Designing a minibinder against a Gypsy retrotransposon integrase-like protein

An arginine, flanked by tyrosines, puts a positive charge at one end of this binding site. Beyond it lie strands bearing isoleucine, valine and alanine, with a pair of aspartates nearby and a proline-rich loop. The target is Gypsy retrotransposon integrase-like protein 1 from Plakobranchidae, possibly just one domain of it, and the binder is a helical protein of 91 residues.

Target sequence: MVPRVPLEKVPLVDFPFKRVALDIVGPINPPSEAGHRFILTLIDYATRYAEAVPLRKIDTETVAEALVDIYSRLGVPEEVLSDQGTQFMSDCMKEVCRLLGIK

Starting binder: GKMTEKEAKEVEKFLKKLFPGASERLIQKLTALNIFYIDEPELISEEAFKQFVHILVEEIAAGKGASEEEIEKLTEEVVKFAKKMMKKVSQ

In silico complex, binder last:
Amino acid sequence: MVPRVPLEKVPLVDFPFKRVALDIVGPINPPSEAGHRFILTLIDYATRYAEAVPLRKIDTETVAEALVDIYSRLGVPEEVLSDQGTQFMSDCMKEVCRLLGIK
Amino acid sequence: GKMTEKEAKEVEKFLKKLFPGASERLIQKLTALNIFYIDEPELISEEAFKQFVHILVEEIAAGKGASEEEIEKLTEEVVKFAKKMMKKVSQ
């Protein structure tokens, strides 16, 4: 069966969460009451939708777990723009893929 | 609890107006931080939120030679706006 009606609810040239800006702000001192010193921010370029996750530390595992929480709800973006170092972001993305079971 | 897309754009619009000439990236960070605090105020304290805001305001203002007093005033304005929006969203 072939659909004869276009998908009216999907933008033809702009897909949510195709391209996101990912950043970490901090540290703060003193930390929050729950011990958080950093906050991970993510914003979608197309929709301007924003996420933030407070973090206690910024090692690869901690950041990857926060990204998994976001991506499992919204999908994995095609492009991530970040002020963080290229090696650190690559390591985080490797861990995200491991946790989500993708290559 | 969660703010609407219209309310989120209101946050970004306020921040662009308060910080004319700030880079898009710095406005995005500040917007995401504000939306998070407004939507999830139990997850970080107002004092922690203010510290994160201060970091970003200092980065924006340092390029313009702003005094520490001006940075603190702008930080307080952001916090005040977030608290106002928090009341609006909870209605």

Every structure and outcome here comes from computation, and no affinity has been measured. Each variant is compared with the parent, the best design up to that point, and replacements are always in the binder.

1. What happens with R25Q and Q51Y together? The binder's Arg25 forms salt bridges with target Asp23 and Asp83, while its Gln51 touches target Ile28 and hydrogen-bonds to the backbone of Asn29 and Pro30. Predicted affinity is far lower, and the starting design remains the parent. The variant has no reliable pose to inspect. Losing the charge or disturbing the hydrogen bonds could each be responsible.

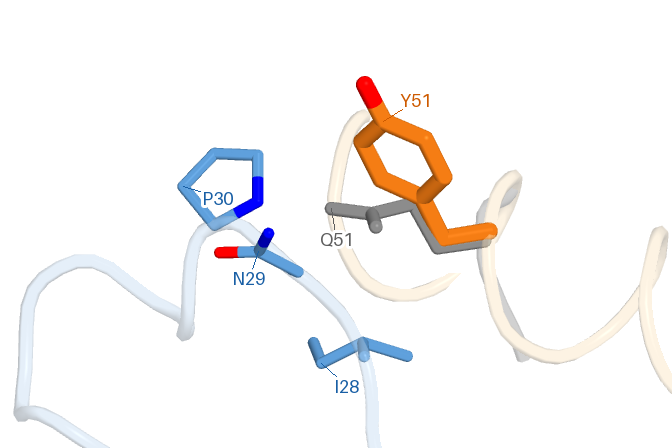
Q51Y, with the variant laid onto the parent's pose near target Ile28, Asn29 and Pro30, showing the old side chain in gray, the new one in orange and target residues in blue. Dashes in these pictures mark polar contacts in a single prediction; the text goes by what most predictions agree on, which may be fewer bonds.

2. How do E24D and Q28L fare? On the binder's second helix, Glu24 pairs with target Arg48, and Gln28 lies against target Ile43 and Arg48. Predicted affinity is higher, so both replacements carry forward. Asp24 makes no steady contact in this model, while Leu28 keeps glutamine's partners and adds target Tyr45. Leucine plausibly suits this largely nonpolar patch better than an amide, though neither replacement is tested alone.

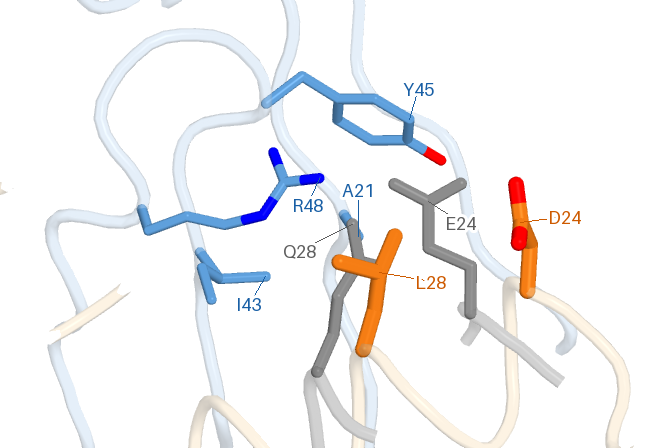
Q28L and E24D beside target Ala21, Ile43, Tyr45 and Arg48.

3. What does E12V do? Glu12, on the binder's first helix, rests against target Arg48 and forms a salt bridge with it. The replacement is predicted to be very harmful and is dropped. Val12 has no lasting contact with the target, probably because it has neither the reach nor the negative charge to engage the arginine.

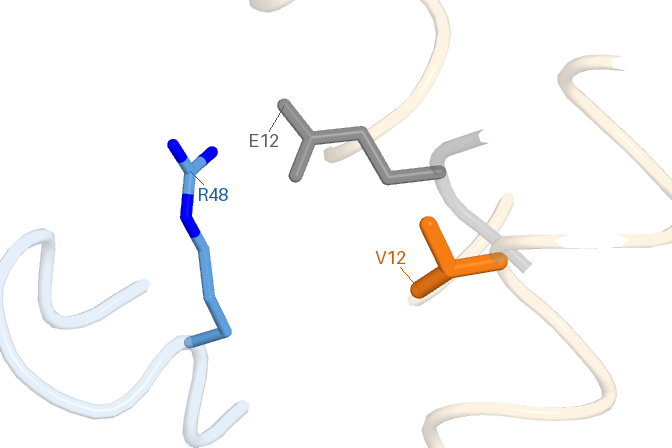
E12V beside target Arg48.

4. What about E12I combined with I55R? The binder's Glu12 again starts out paired with target Arg48, and Ile55, on the third helix, lies against target Val25 and Gly26. Predicted affinity is much lower, and the parent stays. No dependable pose emerges. Losing the glutamate may be enough, given the previous variant, but a charged arginine also seems ill suited to a nonpolar contact.

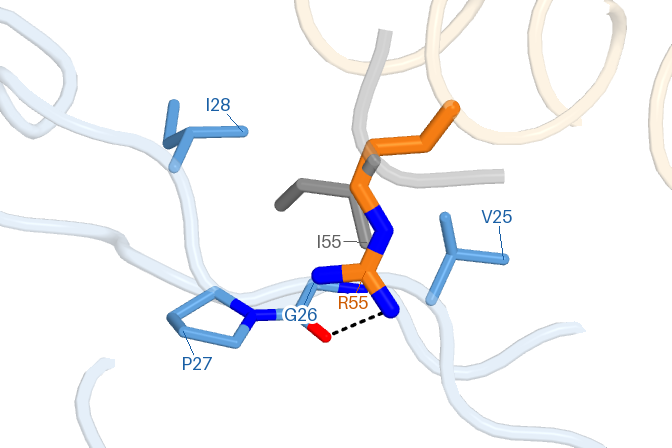
I55R near target Val25, Gly26, Pro27 and Ile28.

5. How does the binder respond to L33K and Q51F? Its Leu33 touches target Ile39, and its Gln51 holds the backbone of the target's Asn29 and Pro30. The pair is predicted to be very harmful and is discarded. The model cannot place this variant with confidence. Lysine may bring charge into a greasy spot, and phenylalanine lacks glutamine's hydrogen-bonding groups, but their effects cannot be separated.

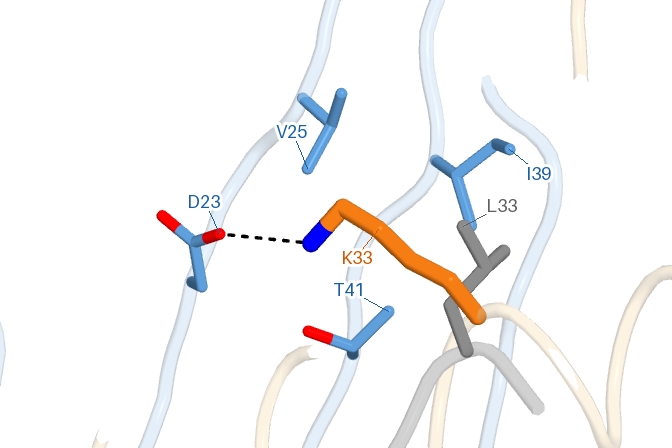
L33K near target Asp23, Val25, Ile39 and Thr41.

6. What follows from F52L? Phe52, on the binder's third helix, spreads across target Val25, Gly26, Ile28, Arg37, Phe38 and Ile39. Predicted affinity is lower, so phenylalanine stays. Leu52 reaches only Val25, Ile28 and Ile39, and the binder's Gln51 loses its hydrogen bond to target Pro30. The smaller side chain appears to underfill this pocket.

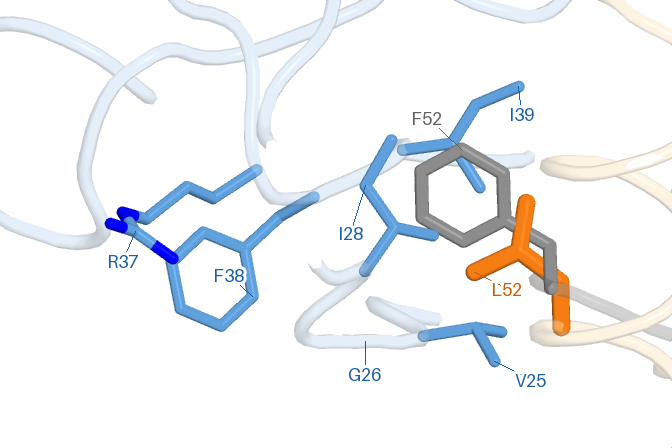
F52L among target Val25, Gly26, Ile28, Arg37, Phe38 and Ile39.

7. And the same exchange elsewhere, F36L? Phe36, on the binder's second helix, touches target Ile39, Ala52 and Pro54. Predicted affinity is much higher, and this variant becomes the parent. Leu36 keeps Ala52 and Pro54 but lets go of Ile39. Along the helix, Arg25 gains target Tyr45, Lys29 gains target Thr41, and Ala32 moves from target Thr41 to Ala50. Less bulk may let the whole helix settle more comfortably.

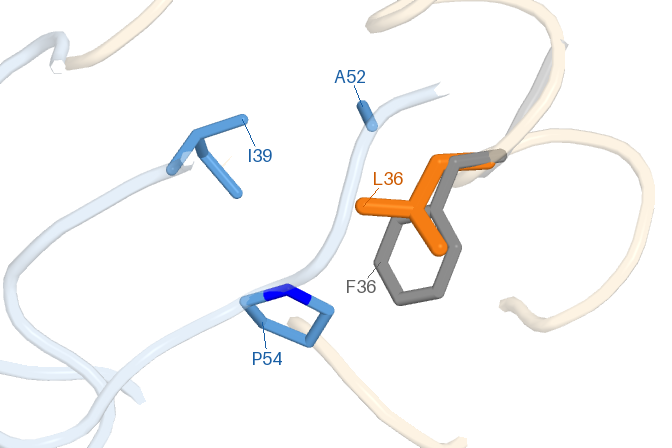
F36L near target Ile39, Ala52 and Pro54, with the old binder laid onto the new pose.

8. What comes of pairing L28M with F52L? The binder's Leu28 lies against target Ile43, Tyr45 and Arg48, and its Phe52 occupies the pocket between target Val25 and Phe38. Predicted affinity is far lower, and neither replacement is kept. Met28 retains leucine's partners, whereas Leu52 again misses target Arg37 and Phe38. The underfilled pocket probably contributes, although methionine may add a cost of its own.

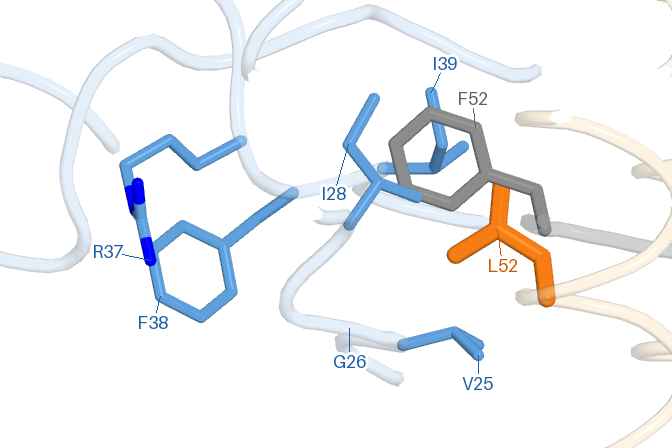
F52L beside target Val25, Ile28, Arg37, Phe38 and Ile39.

9. Where do A32Q and F52V lead? The binder's Ala32 sits against target Ala50, Glu51 and Ala52, and its Phe52 fills the pocket just described. This combination is predicted to be very harmful, leaving the parent in place. Its pose is too uncertain to read. Glutamine may crowd a close approach to the strand, and valine would presumably fill the pocket even less than leucine.

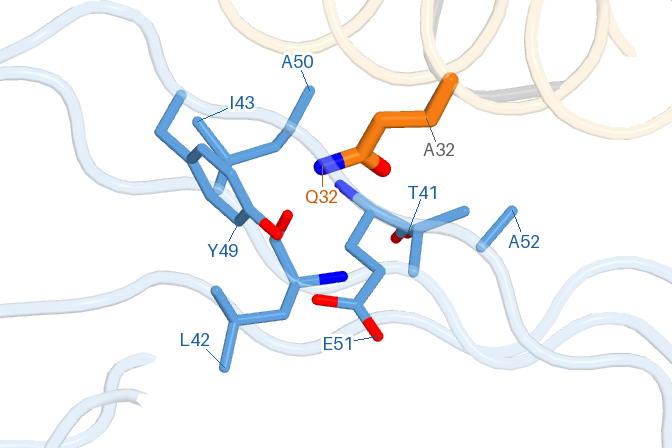
A32Q, with the variant laid onto the parent's pose near target Thr41, Ile43, Ala50, Glu51 and Ala52.

10. What is the effect of V11I with L36F? Val11, on the binder's first helix, has no steady target contact, while Leu36 touches target Ala52 and Pro54. Predicted affinity is lower, so the variant is set aside. Ile11 stays clear of the target and Phe36 has leucine's partners, but the binder's Ala32 loses target Ala52. This fits the idea that a ring at position 36 props the helix away, though V11I could contribute.

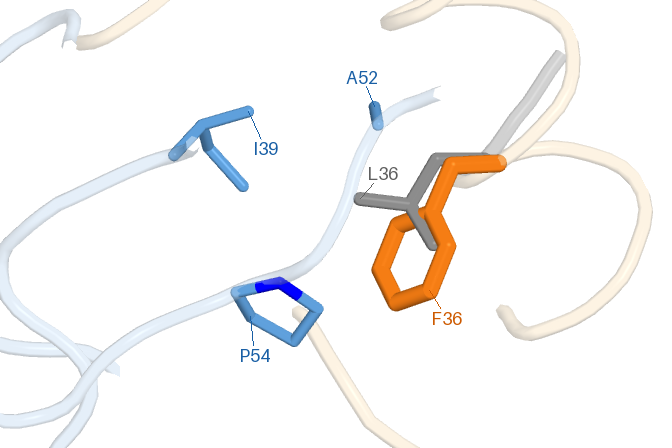
L36F near target Ile39, Ala52 and Pro54.

11. What do D39N and S90A change? Neither Asp39, on the binder's second helix, nor Ser90, on its fourth, has a regular partner on the target. The pair is predicted to be harmless but brings no gain, and the parent stands. The binder's Lys29 picks up target Ile43, while both new residues remain out of contact, which likely explains the small effect.

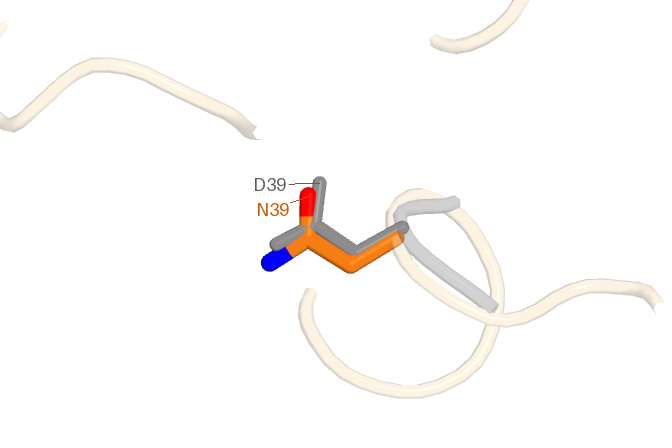
D39N, with no target residue close enough to be drawn.

12. How do R25I and I55V play out? The binder's Arg25 now pairs with target Asp23 and leans on Tyr45, while its Ile55 touches target Val25 and Gly26. Predicted affinity is much lower, and both are rejected. Ile25 keeps Tyr45 without the salt bridge, Val55 keeps only Val25, and the binder's Leu28 and Ala32 lose target Tyr45 and Ala52, respectively. The missing charge is a plausible cause, but the shorter side chain at 55 may matter too.

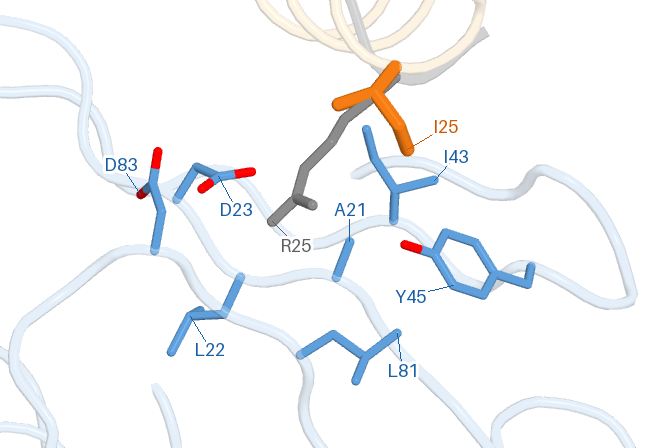
R25I near target Ala21, Asp23, Ile43, Tyr45 and Asp83.

13. What does the charge reversal K9E bring? Lys9, on the binder's first helix, makes no steady contact with the target. Predicted affinity is about the same, so the parent is retained. Glu9 finds no partner either, suggesting that charge here matters little to the interface.

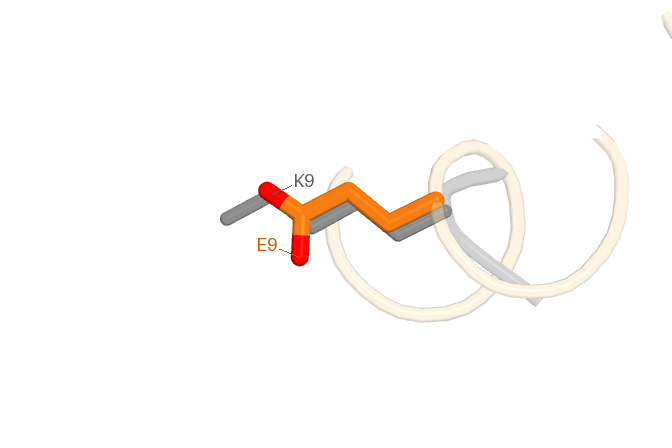
K9E, with no target residue near enough to be drawn.

14. What happens with E5R and S45D? Glu5, on the binder's first helix, and Ser45, in the loop before its third, both lack steady target contacts. The pair is predicted to be helpful and enters the parent. Arg5 just grazes target Tyr49. Asp45 touches target Ser32 and Glu33 and hydrogen-bonds to the backbone of Glu33, despite their like charges. The binder's Leu43 gains a backbone hydrogen bond to target Ser32, and its Ile44 meets target Pro54. Closer pairing of the loops may explain the gain, but neither replacement is isolated.

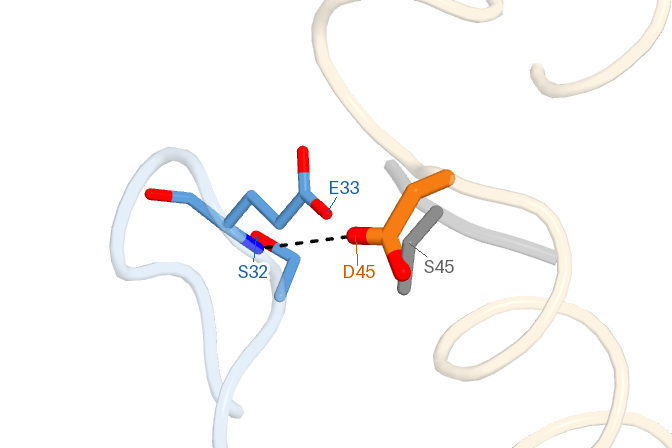
S45D beside target Ser32 and Glu33.

15. How does D24I compare? In the current parent, the binder's Asp24 does form a salt bridge with target Arg48. The replacement is predicted to be harmless, with no advantage, and is not adopted. Ile24 rests against Arg48, while the binder's Leu28 loses target Tyr45. Either this salt bridge contributes little or nonpolar contact makes up for it.

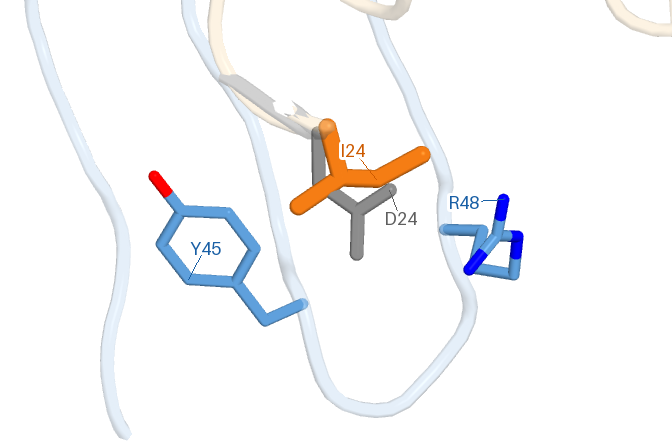
D24I near target Tyr45 and Arg48.

16. What results from L36H and H54Y? The binder's Leu36 touches target Ala52 and Pro54, and His54, on its third helix, has no steady partner. Predicted affinity is lower, and the parent is unchanged. Tyr54 stays out of contact. His36 keeps leucine's partners and hydrogen-bonds to the backbone of target Ala52, but the binder's Ala32 loses that residue and its Leu43 loses contacts with target Ser32 and His36. A ring may again fit poorly, though H54Y cannot be excluded.

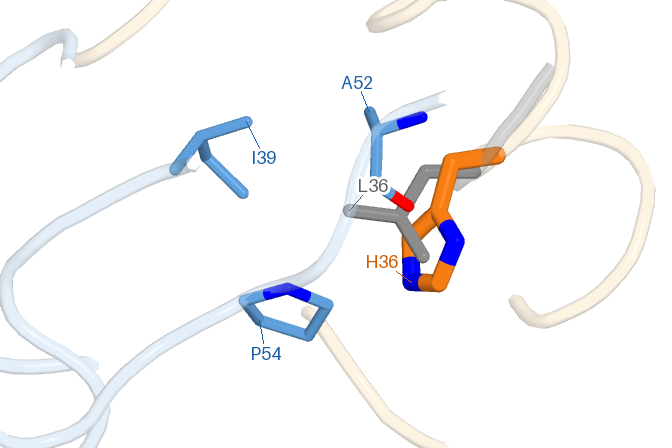
L36H near target Ile39, Ala52 and Pro54.

17. What does K16L do? Lys16, on the binder's first helix, puts its positive charge near target Arg48. Predicted affinity hardly moves, and lysine stays. Leu16 makes no steady contact, so any repulsion it relieves was probably weak, perhaps because a flexible lysine can turn toward water.

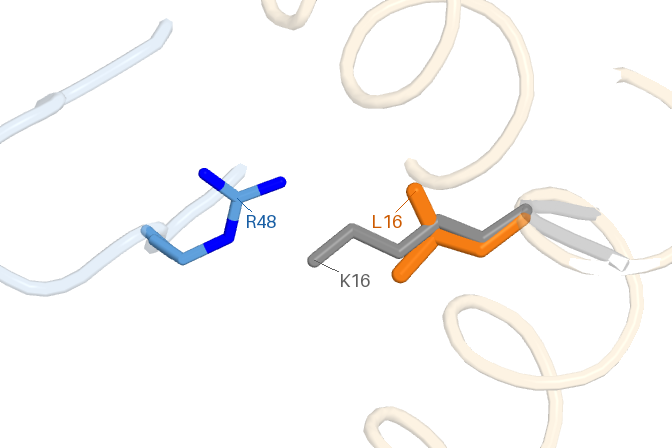
K16L near target Arg48.

18. What about A48V? Ala48, on the binder's third helix, touches target Ser32. Predicted affinity is essentially unchanged, and the parent is kept. Val48 adds target Ile28, but the binder's Leu43 loses its backbone hydrogen bonds to target Ser32 and His36, and its Asp45 loses target Ser32. The gain and losses may cancel.

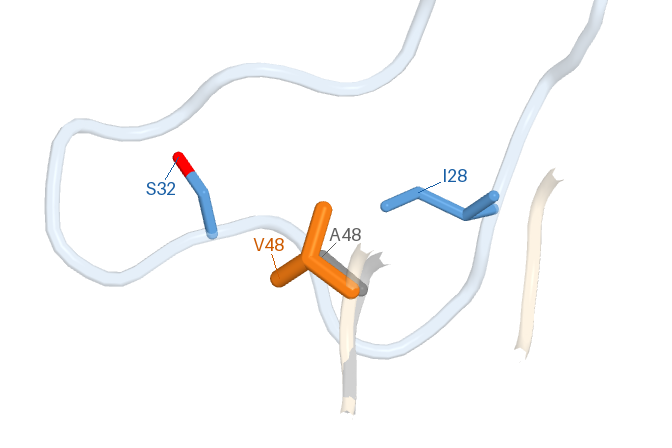
A48V beside target Ile28 and Ser32.

The best design overall is variant 14, which carries E5R, E24D, Q28L, F36L and S45D. Its predicted affinity is far higher than that of the starting binder, and its interface is modelled with confidence.

Final binder: GKMTRKEAKEVEKFLKKLFPGASDRLILKLTALNILYIDEPELIDEEAFKQFVHILVEEIAAGKGASEEEIEKLTEEVVKFAKKMMKKVSQ

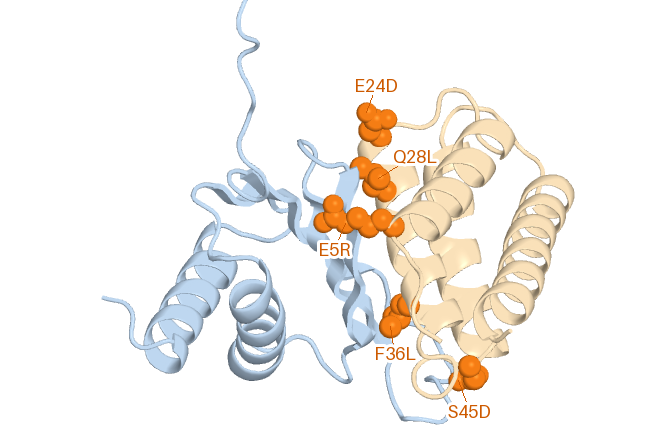
The whole final complex, with the target in pale blue, the binder in pale orange and side chains that differ from the start as orange spheres.

For this target, the predictions favor a glutamate at binder position 12 to meet target Arg48, a phenylalanine at 52 to fill the pocket between target Val25 and Phe38, and a leucine instead of a ring at 36, against target Ala52 and Pro54. These preferences each rest on a single replacement tested alone.

With less certainty, because the evidence comes from paired replacements, the predictions favor the binder's Arg25 opposite target Asp23, a small Ala32 against the strand, and nonpolar Leu28, Leu33 and Ile55 over target Ile43, Ile39 and Val25, respectively. They also favor the binder's Gln51 and Asp45, which hydrogen-bond to the target's loop backbone. Binder positions 9, 16, 24, 39, 48 and 90 tolerate the replacements tried. The changes to avoid, by these predictions, are removing the charge at 12 or 25, shrinking 52, enlarging 32 or 36, putting a ring at 51, and introducing charge at 33 or 55.